# A minibinder against Wag31

The target is the cell wall synthesis protein Wag31, from Actinomycetes.

Target sequence: MRIGIFPGMIEGMTPSEIHYIAFRKPPLGKRGYDEDDVDDLLERLERFFRDPAGASMTADDVRKAQFRKPPIGKRGYDTGDVDDFLDQVVNEWPQVKTDQSFPGSHRSAS

Starting binder: EYYSRRHDKLMDELALFIGIKAKGGEIFREELRDMLKIGKRVMKRDDDSEEFRKMYEELKKVIEKE

In silico complex, binder last:
């Protein structure tokens, strides 16, 4: 048997992983990322990974994504959980030379 | 709301998979693999959800009866 490519191994993120990913609420007293903003990006990512020929998206689009604070009365998604997942998406993105930045080394607090 | 929107969604999807497998239905192997992978990730981060843990273990149990 040839050791070769397995679906979902080291080749990158799968659309079903993006579909199922879930995040905690942030700690009490903290406001995380707006749920609609994060879900919109994830839905766009899922569509791209299911049909790359039908959409234009790059790892840099994910690196540059910013999310608002949730509305008053809502806590949103935990920022660490979201950041960790998006870092993984970028690290497992299909290789192209223009993606030489390392996203895991850049953390923004705002 | 007690849980985030995607956490609630994942719990709903776990329940759906449990129901499908309990009736002898089929789920694509990649979907099941990724559901279990993500569910395990969630359990490691959010062990204050006994309900989630029970649903995840129920899914594993139903799969093992195949």
């Amino acid at each position: 048997m040839r050791i070769g490519i397995f679906p979902g191994m080291i080749e990158g993120m799968t659309p079903s992983e993006i579909h199922y990913i879930a995040f905690r609420k942030p700690p009490l007293g903290k406001r995380g990322y707006d749920e609609d903003d994060v879900d919109d990006l994830l839905e766009r990512l899922e569509r791209f990974f299911r049909d790359p020929a039908g959409a234009s998206m790059t790892a840099d689009d994910v690196r540059k994504a910013q999310f608002r604070k949730p509305p008053i009365g809502k806590r949103g998604y935990d920022t660490g959980d979201v950041d960790d997942f998006l870092d993984q998406v970028v690290n497992e993105w299909p290789q192209v030379k223009t993606d030489q930045s390392f996203p895991g080394s850049h953390r923004s607090a705002s | 709301e007690y849980y985030s929107r995607r956490h609630d969604k994942l719990m709903d999807e776990l329940a759906l998979f449990i129901g499908i497998k309990a009736k002898g239905g089929e789920i694509f192997r990649e979907e099941l693999r990724d559901m279990l992978k993500i569910g395990k990730r969630v359990m490691k981060r959010d062990d204050d959800s006994e309900e989630f843990r029970k649903m995840y273990e129920e899914l594993k149990k139903v799969i093992e009866k195949e």

All structures and binding outcomes here come from computation, and none has been measured.

## Helix 2 and the loop before it

The first step, E31D, is predicted to compromise affinity severely. In the starting binder, Glu31 on helix 2 hydrogen-bonds to the target's Tyr20 and rests against it. Aspartate keeps the charge but is a methylene shorter, so it may reach the tyrosine less easily. That is only a guess, since the variant cannot be placed reliably on the target.

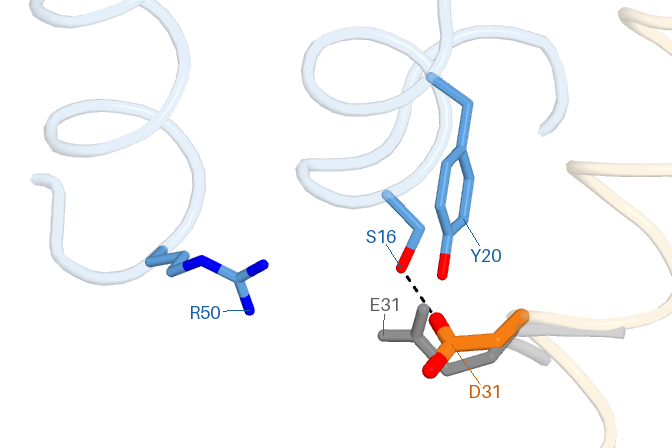
E31D near the target's Ser16, Tyr20 and Arg50, with the old side chain gray, the new one orange and target residues blue. In every panel, a dashed line is a polar contact in that particular model; a bond that most other predictions lack is treated as absent in the text.

When it comes to R41Y with R45M, predicted binding gets far worse, and no convincing complex forms. Further along helix 2, Arg41 lies against the target's Ile21 and hydrogen-bonds to Gln88. Arg45 makes a salt bridge with the target's Asp81, hydrogen-bonds to the Ala22 backbone and lies along Arg24 despite their shared charge. The swaps remove both positive charges, and methionine cannot replace those polar bonds, but I can't divide the loss between them.

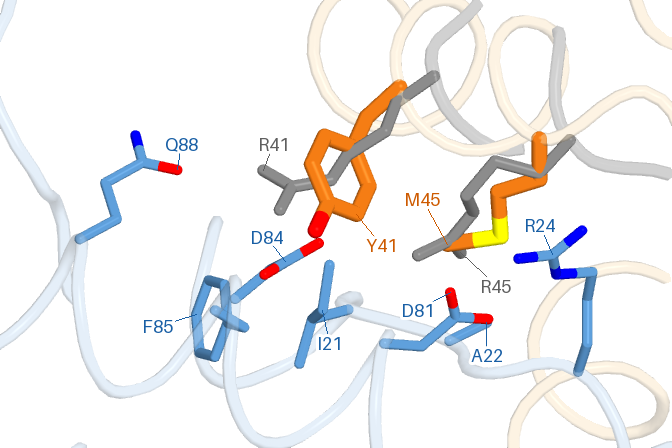
R41Y and R45M, with target residues including Ile21, Arg24, Asp81 and Gln88.

F28P, in the loop before helix 2, favors binding in the prediction and becomes part of the working design. Neither phenylalanine nor proline makes lasting contact with the target, so the interface doesn't explain the gain. Proline restricts the backbone and may help set up the start of the helix.

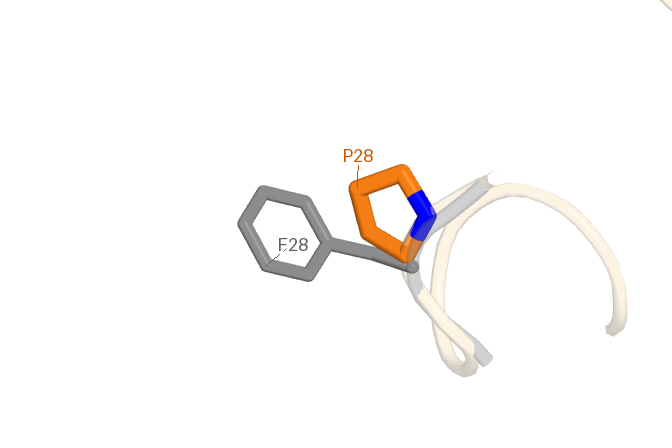
F28P, with no target residue near enough to be drawn.

## The N-terminal region and the partners of Tyr20 and Arg24

With H7Q, the modelled interaction is undermined. His7, on helix 1, only grazes the target's Ala22 and Phe23, whereas glutamine settles against Phe23 and Arg24. Elsewhere, the binder's Ile38 picks up the target's Glu17, and Arg41 trades Ile21 for Phe85. These shifts give no clear reason for the loss, and they show that added contact need not mean a better design. His7 stays.

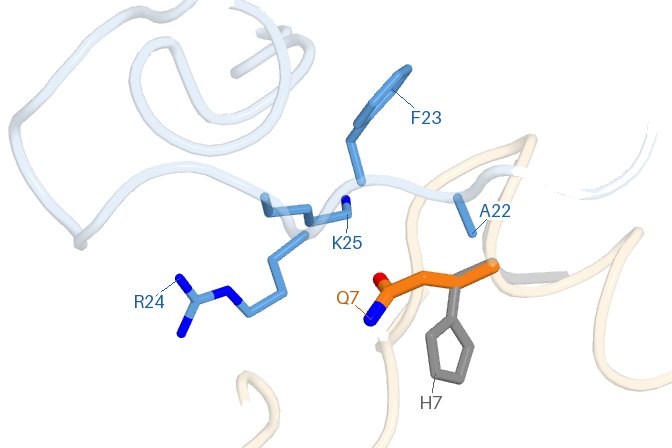
H7Q beside the target's Ala22, Phe23, Arg24 and Lys25.

After S4W, predicted affinity is much lower. Ser4, in the loop leading into helix 1, hydrogen-bonds to the backbone of the target's Phe23 and sits against Tyr77. The tryptophan variant has no dependable placement to inspect, but I suspect that a spot which suits a small hydroxyl so close to the target's main chain has little room for an indole.

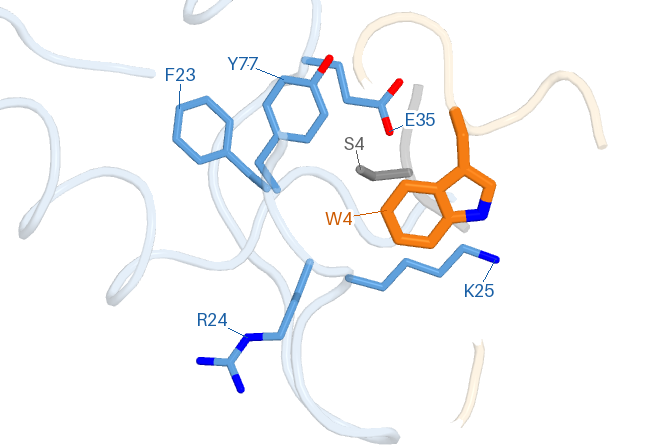
S4W among target residues including Phe23, Glu35 and Tyr77.

Carrying L10K and E31D, the design is expected to bind far more weakly than the working design, and its position on the target is unresolved. Leu10 on helix 1 covers the target's Tyr20 and Ala22, so lysine would bring a charge into a largely nonpolar contact. But E31D, at another partner of Tyr20, has already done badly alone, so we learn little about the lysine itself.

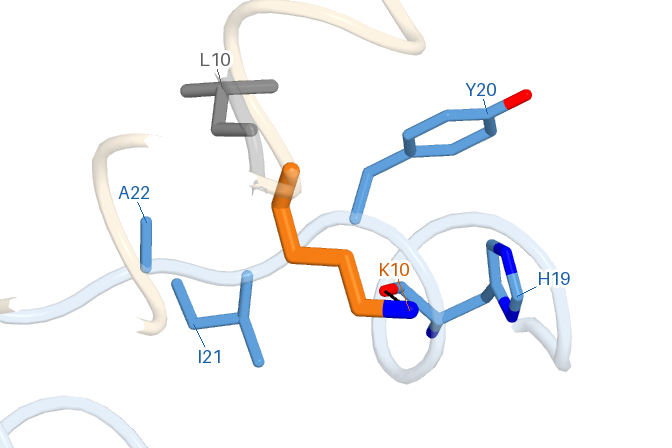
L10K near the target's His19, Tyr20, Ile21 and Ala22.

The E1K and R6Y pair sharply compromises predicted affinity, leaving no trustworthy complex. The binder's Glu1 holds the target's Lys25 through its backbone, which another residue could also do. Arg6 is much more deeply engaged. It hydrogen-bonds to the backbone of the target's Ile18, His19 and Ile21, forms a salt bridge with Asp39, and nestles among Ile21, Ala22, Phe23, Leu42 and Tyr77. Tyrosine has neither the charge nor the spread of donors for this, making R6Y the likelier cause, though it is not tested alone.

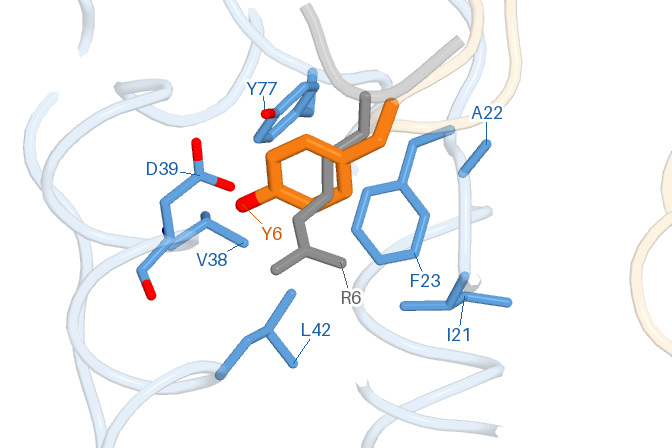
R6Y laid onto the earlier design's pose, with target residues including Phe23, Asp39, Leu42 and Tyr77.

As for L10I with I38L, computed binding gets far worse, again without a reliable bound structure. Leu10 meets the target's Tyr20 and Ala22 from helix 1, and Ile38 meets Tyr20 and Ile21 from helix 2. Each swap keeps the size and hydrophobicity and only moves a branch. I take this to mean that shape matters at one or both positions.

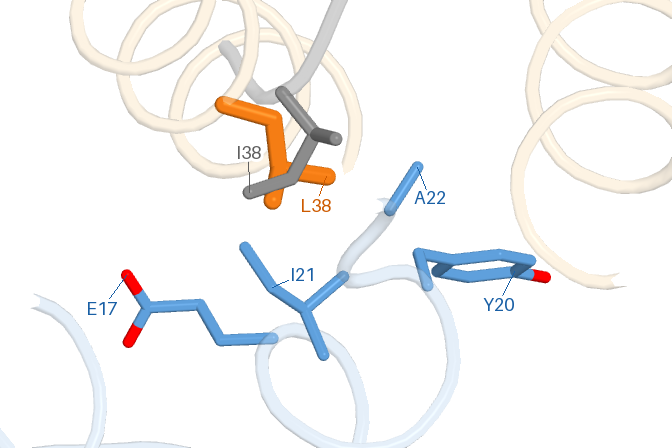
I38L facing the target's Glu17, Tyr20, Ile21 and Ala22.

Together, S4M and R45D strongly disfavor binding in the model, and the binder finds no settled position. Methionine lacks the hydroxyl that Ser4 offers the target's Phe23 backbone. Aspartate at binder position 45 could complement the target's Arg24, but it gives up the salt bridge to Asp81 and would put acid near acid. Either swap could account for the result.

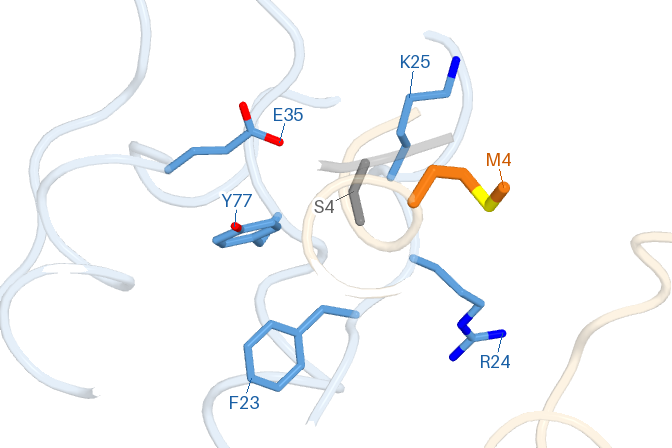
S4M laid onto the earlier design's pose, near the target's Phe23, Glu35 and Tyr77.

## Around the target's Glu17, and the edges of the site

With I38R, the predicted interaction is badly undermined. Like the isoleucine, the arginine lies against the target's Tyr20 and Ile21, and it adds a salt bridge to Glu17. However, the binder's Arg41, one turn away, loses its hold on both Ile21 and Gln88. A long cation here probably crowds or repels its neighbor, at a cost the new salt bridge does not repay.

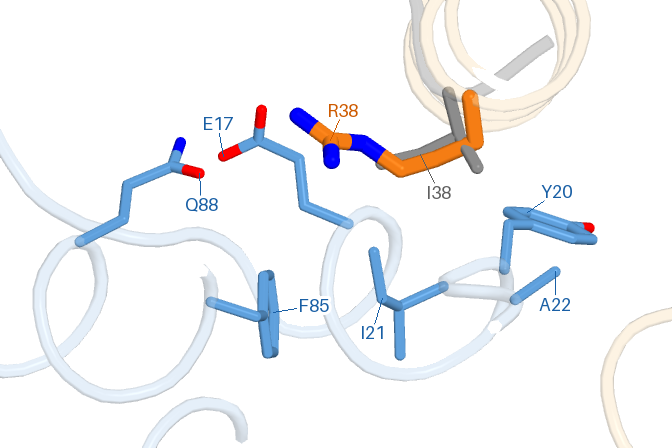
I38R with target residues including Glu17, Tyr20, Ile21 and Gln88.

After E1L and D34E, expected affinity is far lower, and the complex is too uncertain to read. Glu1 contributes its backbone bond to the target's Lys25. Asp34, on helix 2, hydrogen-bonds to the target's Thr14 and Ser16 while pressing against Ser16 and the similarly charged Glu17. A longer acid might disturb those bonds while keeping the repulsion, although the leucine may share responsibility.

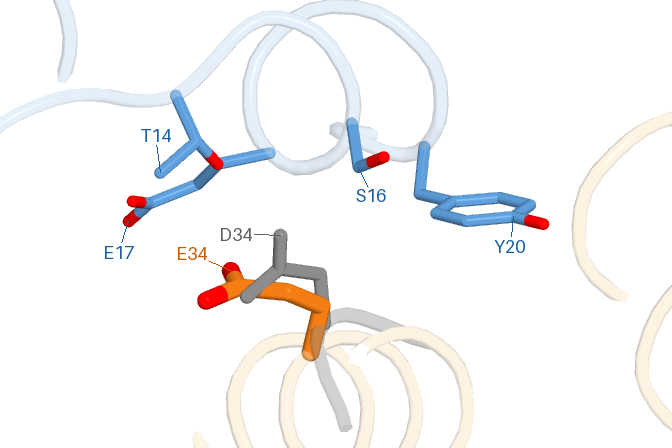
D34E near the target's Thr14, Ser16, Glu17 and Tyr20.

Carrying E1W, the design is probably a weaker binder than the working design, going by the prediction. The backbone bond from Glu1 to the target's Lys25 gives way to a glancing contact. Further off, the binder's Phe17 leaves the target's Tyr20 and Ile38 gains Glu17. The bulky ring seems to find no useful partner at the terminus, though the distant changes have no obvious cause.

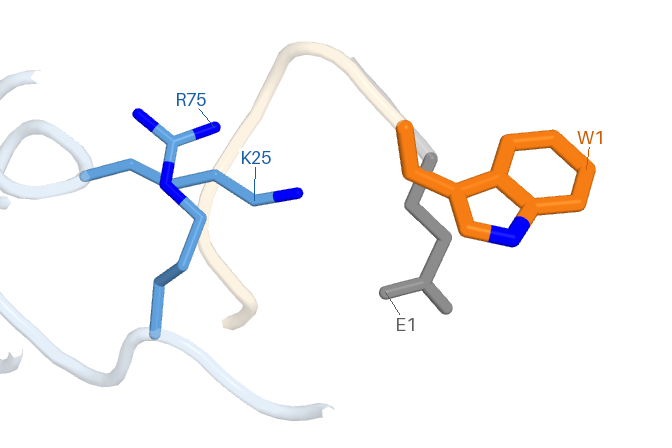
E1W beside the target's Lys25 and Arg75.

The combination of F17V and E30S compromises predicted affinity. Phe17 on helix 1 rests on the target's Tyr20, and the smaller valine no longer keeps that contact. Glu30 on helix 2 merely brushes the target's Ser16, and serine makes no persistent contact. The lost aromatic packing is the more plausible cause, but the swaps are not separated.

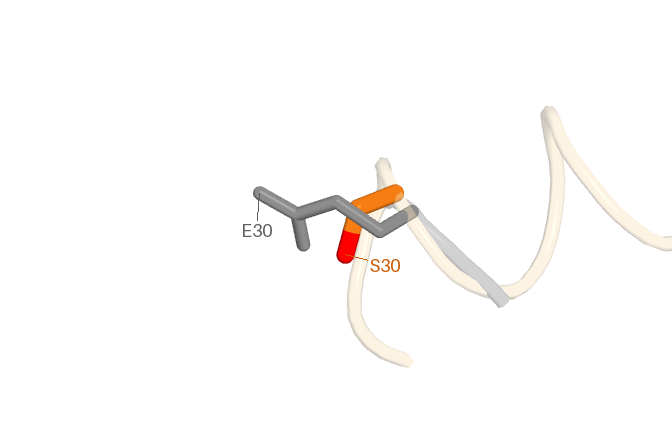
E30S, with no target residue within drawing distance.

## The acidic patches and the Tyr20 face

When it comes to S4E with R45K, modelled binding gets much worse, even though many local contacts survive. Glu4 keeps the bond to the target's Phe23 backbone and the contact with Tyr77, and now also leans on Phe23. Lys45 keeps the Asp81 salt bridge and makes a backbone bond to the target's Arg24, but loses the bond to Ala22. Elsewhere, the binder's Lys9 loses its bond to the target's His19, Leu10 leaves Ala22, and Asp34 loses its bond to Ser16. One or both swaps appear to shift how the whole binder sits.

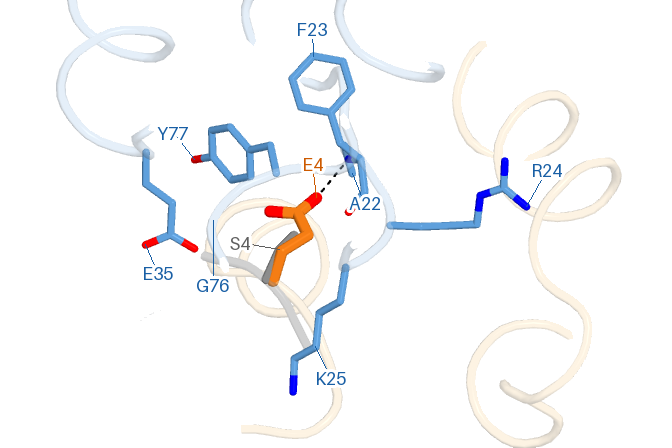
S4E among target residues including Phe23, Lys25, Glu35 and Tyr77.

E1S with R5K has a roughly neutral influence on predicted binding, and the working design stays as it is. Serine preserves the backbone bond to the target's Lys25. At the start of helix 1, lysine does what Arg5 does, with a backbone bond and packing to the target's Glu35 and salt bridges to Asp36 and Asp39. This acidic patch seems content with either long cation.

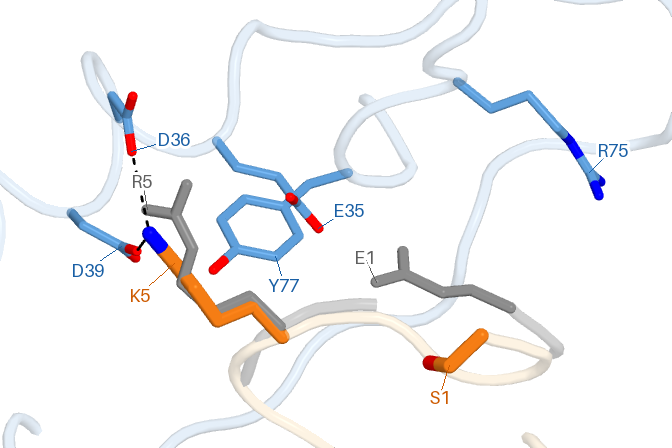
E1S and R5K, with target residues including Glu35, Asp36 and Asp39.

With E31D and I38S, the computed interaction is undermined. Ser38 gives up the isoleucine's contact with the target's Ile21, but still touches Tyr20 and hydrogen-bonds to the backbone of Tyr20 and Ala22. The binder's Val42 gains the target's Ala22, while Asp34 and Arg45 lose their bonds to Thr14 and Ala22, respectively. Asp31 keeps both the hydrogen bond and the packing with Tyr20, so the shorter acid can reach after all. The loss is milder than in the earlier E31D steps, perhaps because a small residue at 38 lets the helix resettle.

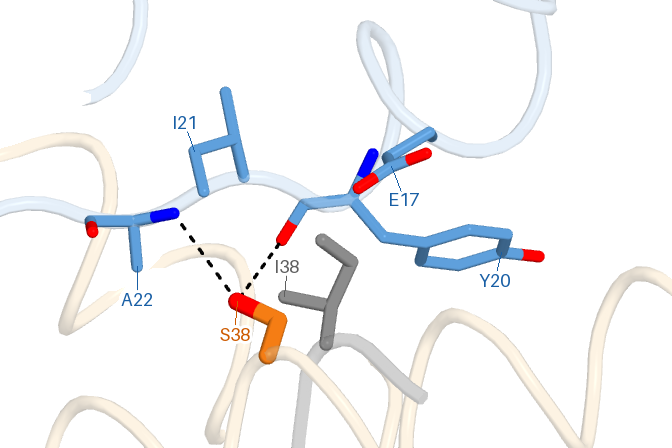
I38S beside the target's Glu17, Tyr20, Ile21 and Ala22.

After D34A and M35I, predicted affinity is higher, and both swaps join the working design. Ala34 gives up the hydrogen bonds to the target's Thr14 and Ser16, but sheds the negative charge beside Glu17 and sits against Ser16, Glu17 and Tyr20. Ile35 rests on Tyr20 as methionine did. The binder's Glu31 now bonds to the target's Ser16, Ile38 reaches Glu17, and Arg41 adds Phe85. Relief of repulsion and a snugger helix are my best explanation, though neither swap can be credited alone.

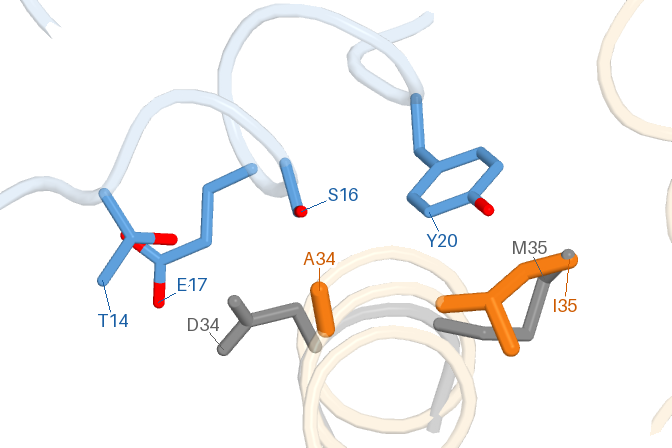
D34A and M35I facing the target's Thr14, Ser16, Glu17 and Tyr20.

## What Wag31 wants from a binder

The best design carries F28P, D34A and M35I. It is predicted to bind far better than the starting binder, with a confidently modelled interface.

Its sequence: EYYSRRHDKLMDELALFIGIKAKGGEIPREELRAILKIGKRVMKRDDDSEEFRKMYEELKKVIEKE

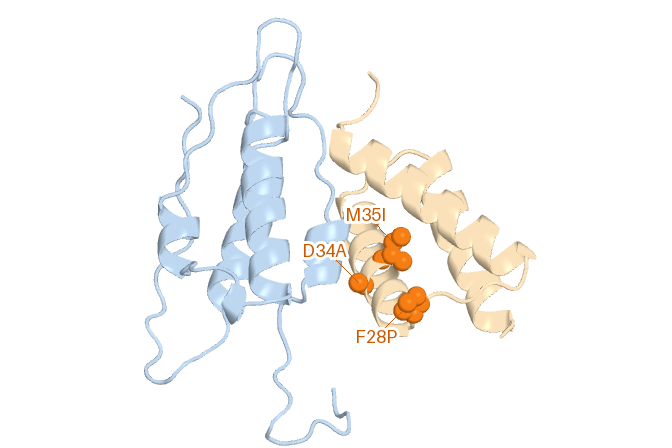
The whole final complex, with the target pale blue, the binder pale orange and the side chains that differ from the start as orange spheres.

The predictions favor a close-fitting cover for the target's Tyr20. The binder supplies it with hydrophobic Leu10, Phe17, Ala34, Ile35 and Ile38, and with hydrogen bonds from Glu31 to Tyr20 and Glu13 to the neighboring His19. Glutamate is preferred to aspartate at 31, and isoleucine does best at 38. Beside the target's Glu17, which pairs with the binder's Lys37, a small neutral residue at 34 is favored, at least together with Ile35.

They also favor positive charges facing the target's acids: arginine or lysine at binder position 5 for Asp36 and Asp39, Arg6 for Asp39, and Arg45 for Asp81. Arg6 and Arg45 also bond to the target's backbone, and Arg41 spans Ile21, Phe85 and Gln88. These three are worth keeping, although each was replaced only in a paired swap. Position 4 does best as a small hydrogen-bonding serine, His7 is preferred to glutamine, and Pro28 helps from outside the interface.

What the predictions discourage is bulk at binder positions 1 and 4, reshaping or trimming the hydrophobic cover of Tyr20, and gaining a salt bridge, as arginine at 38 does, at the expense of a neighbor's contacts.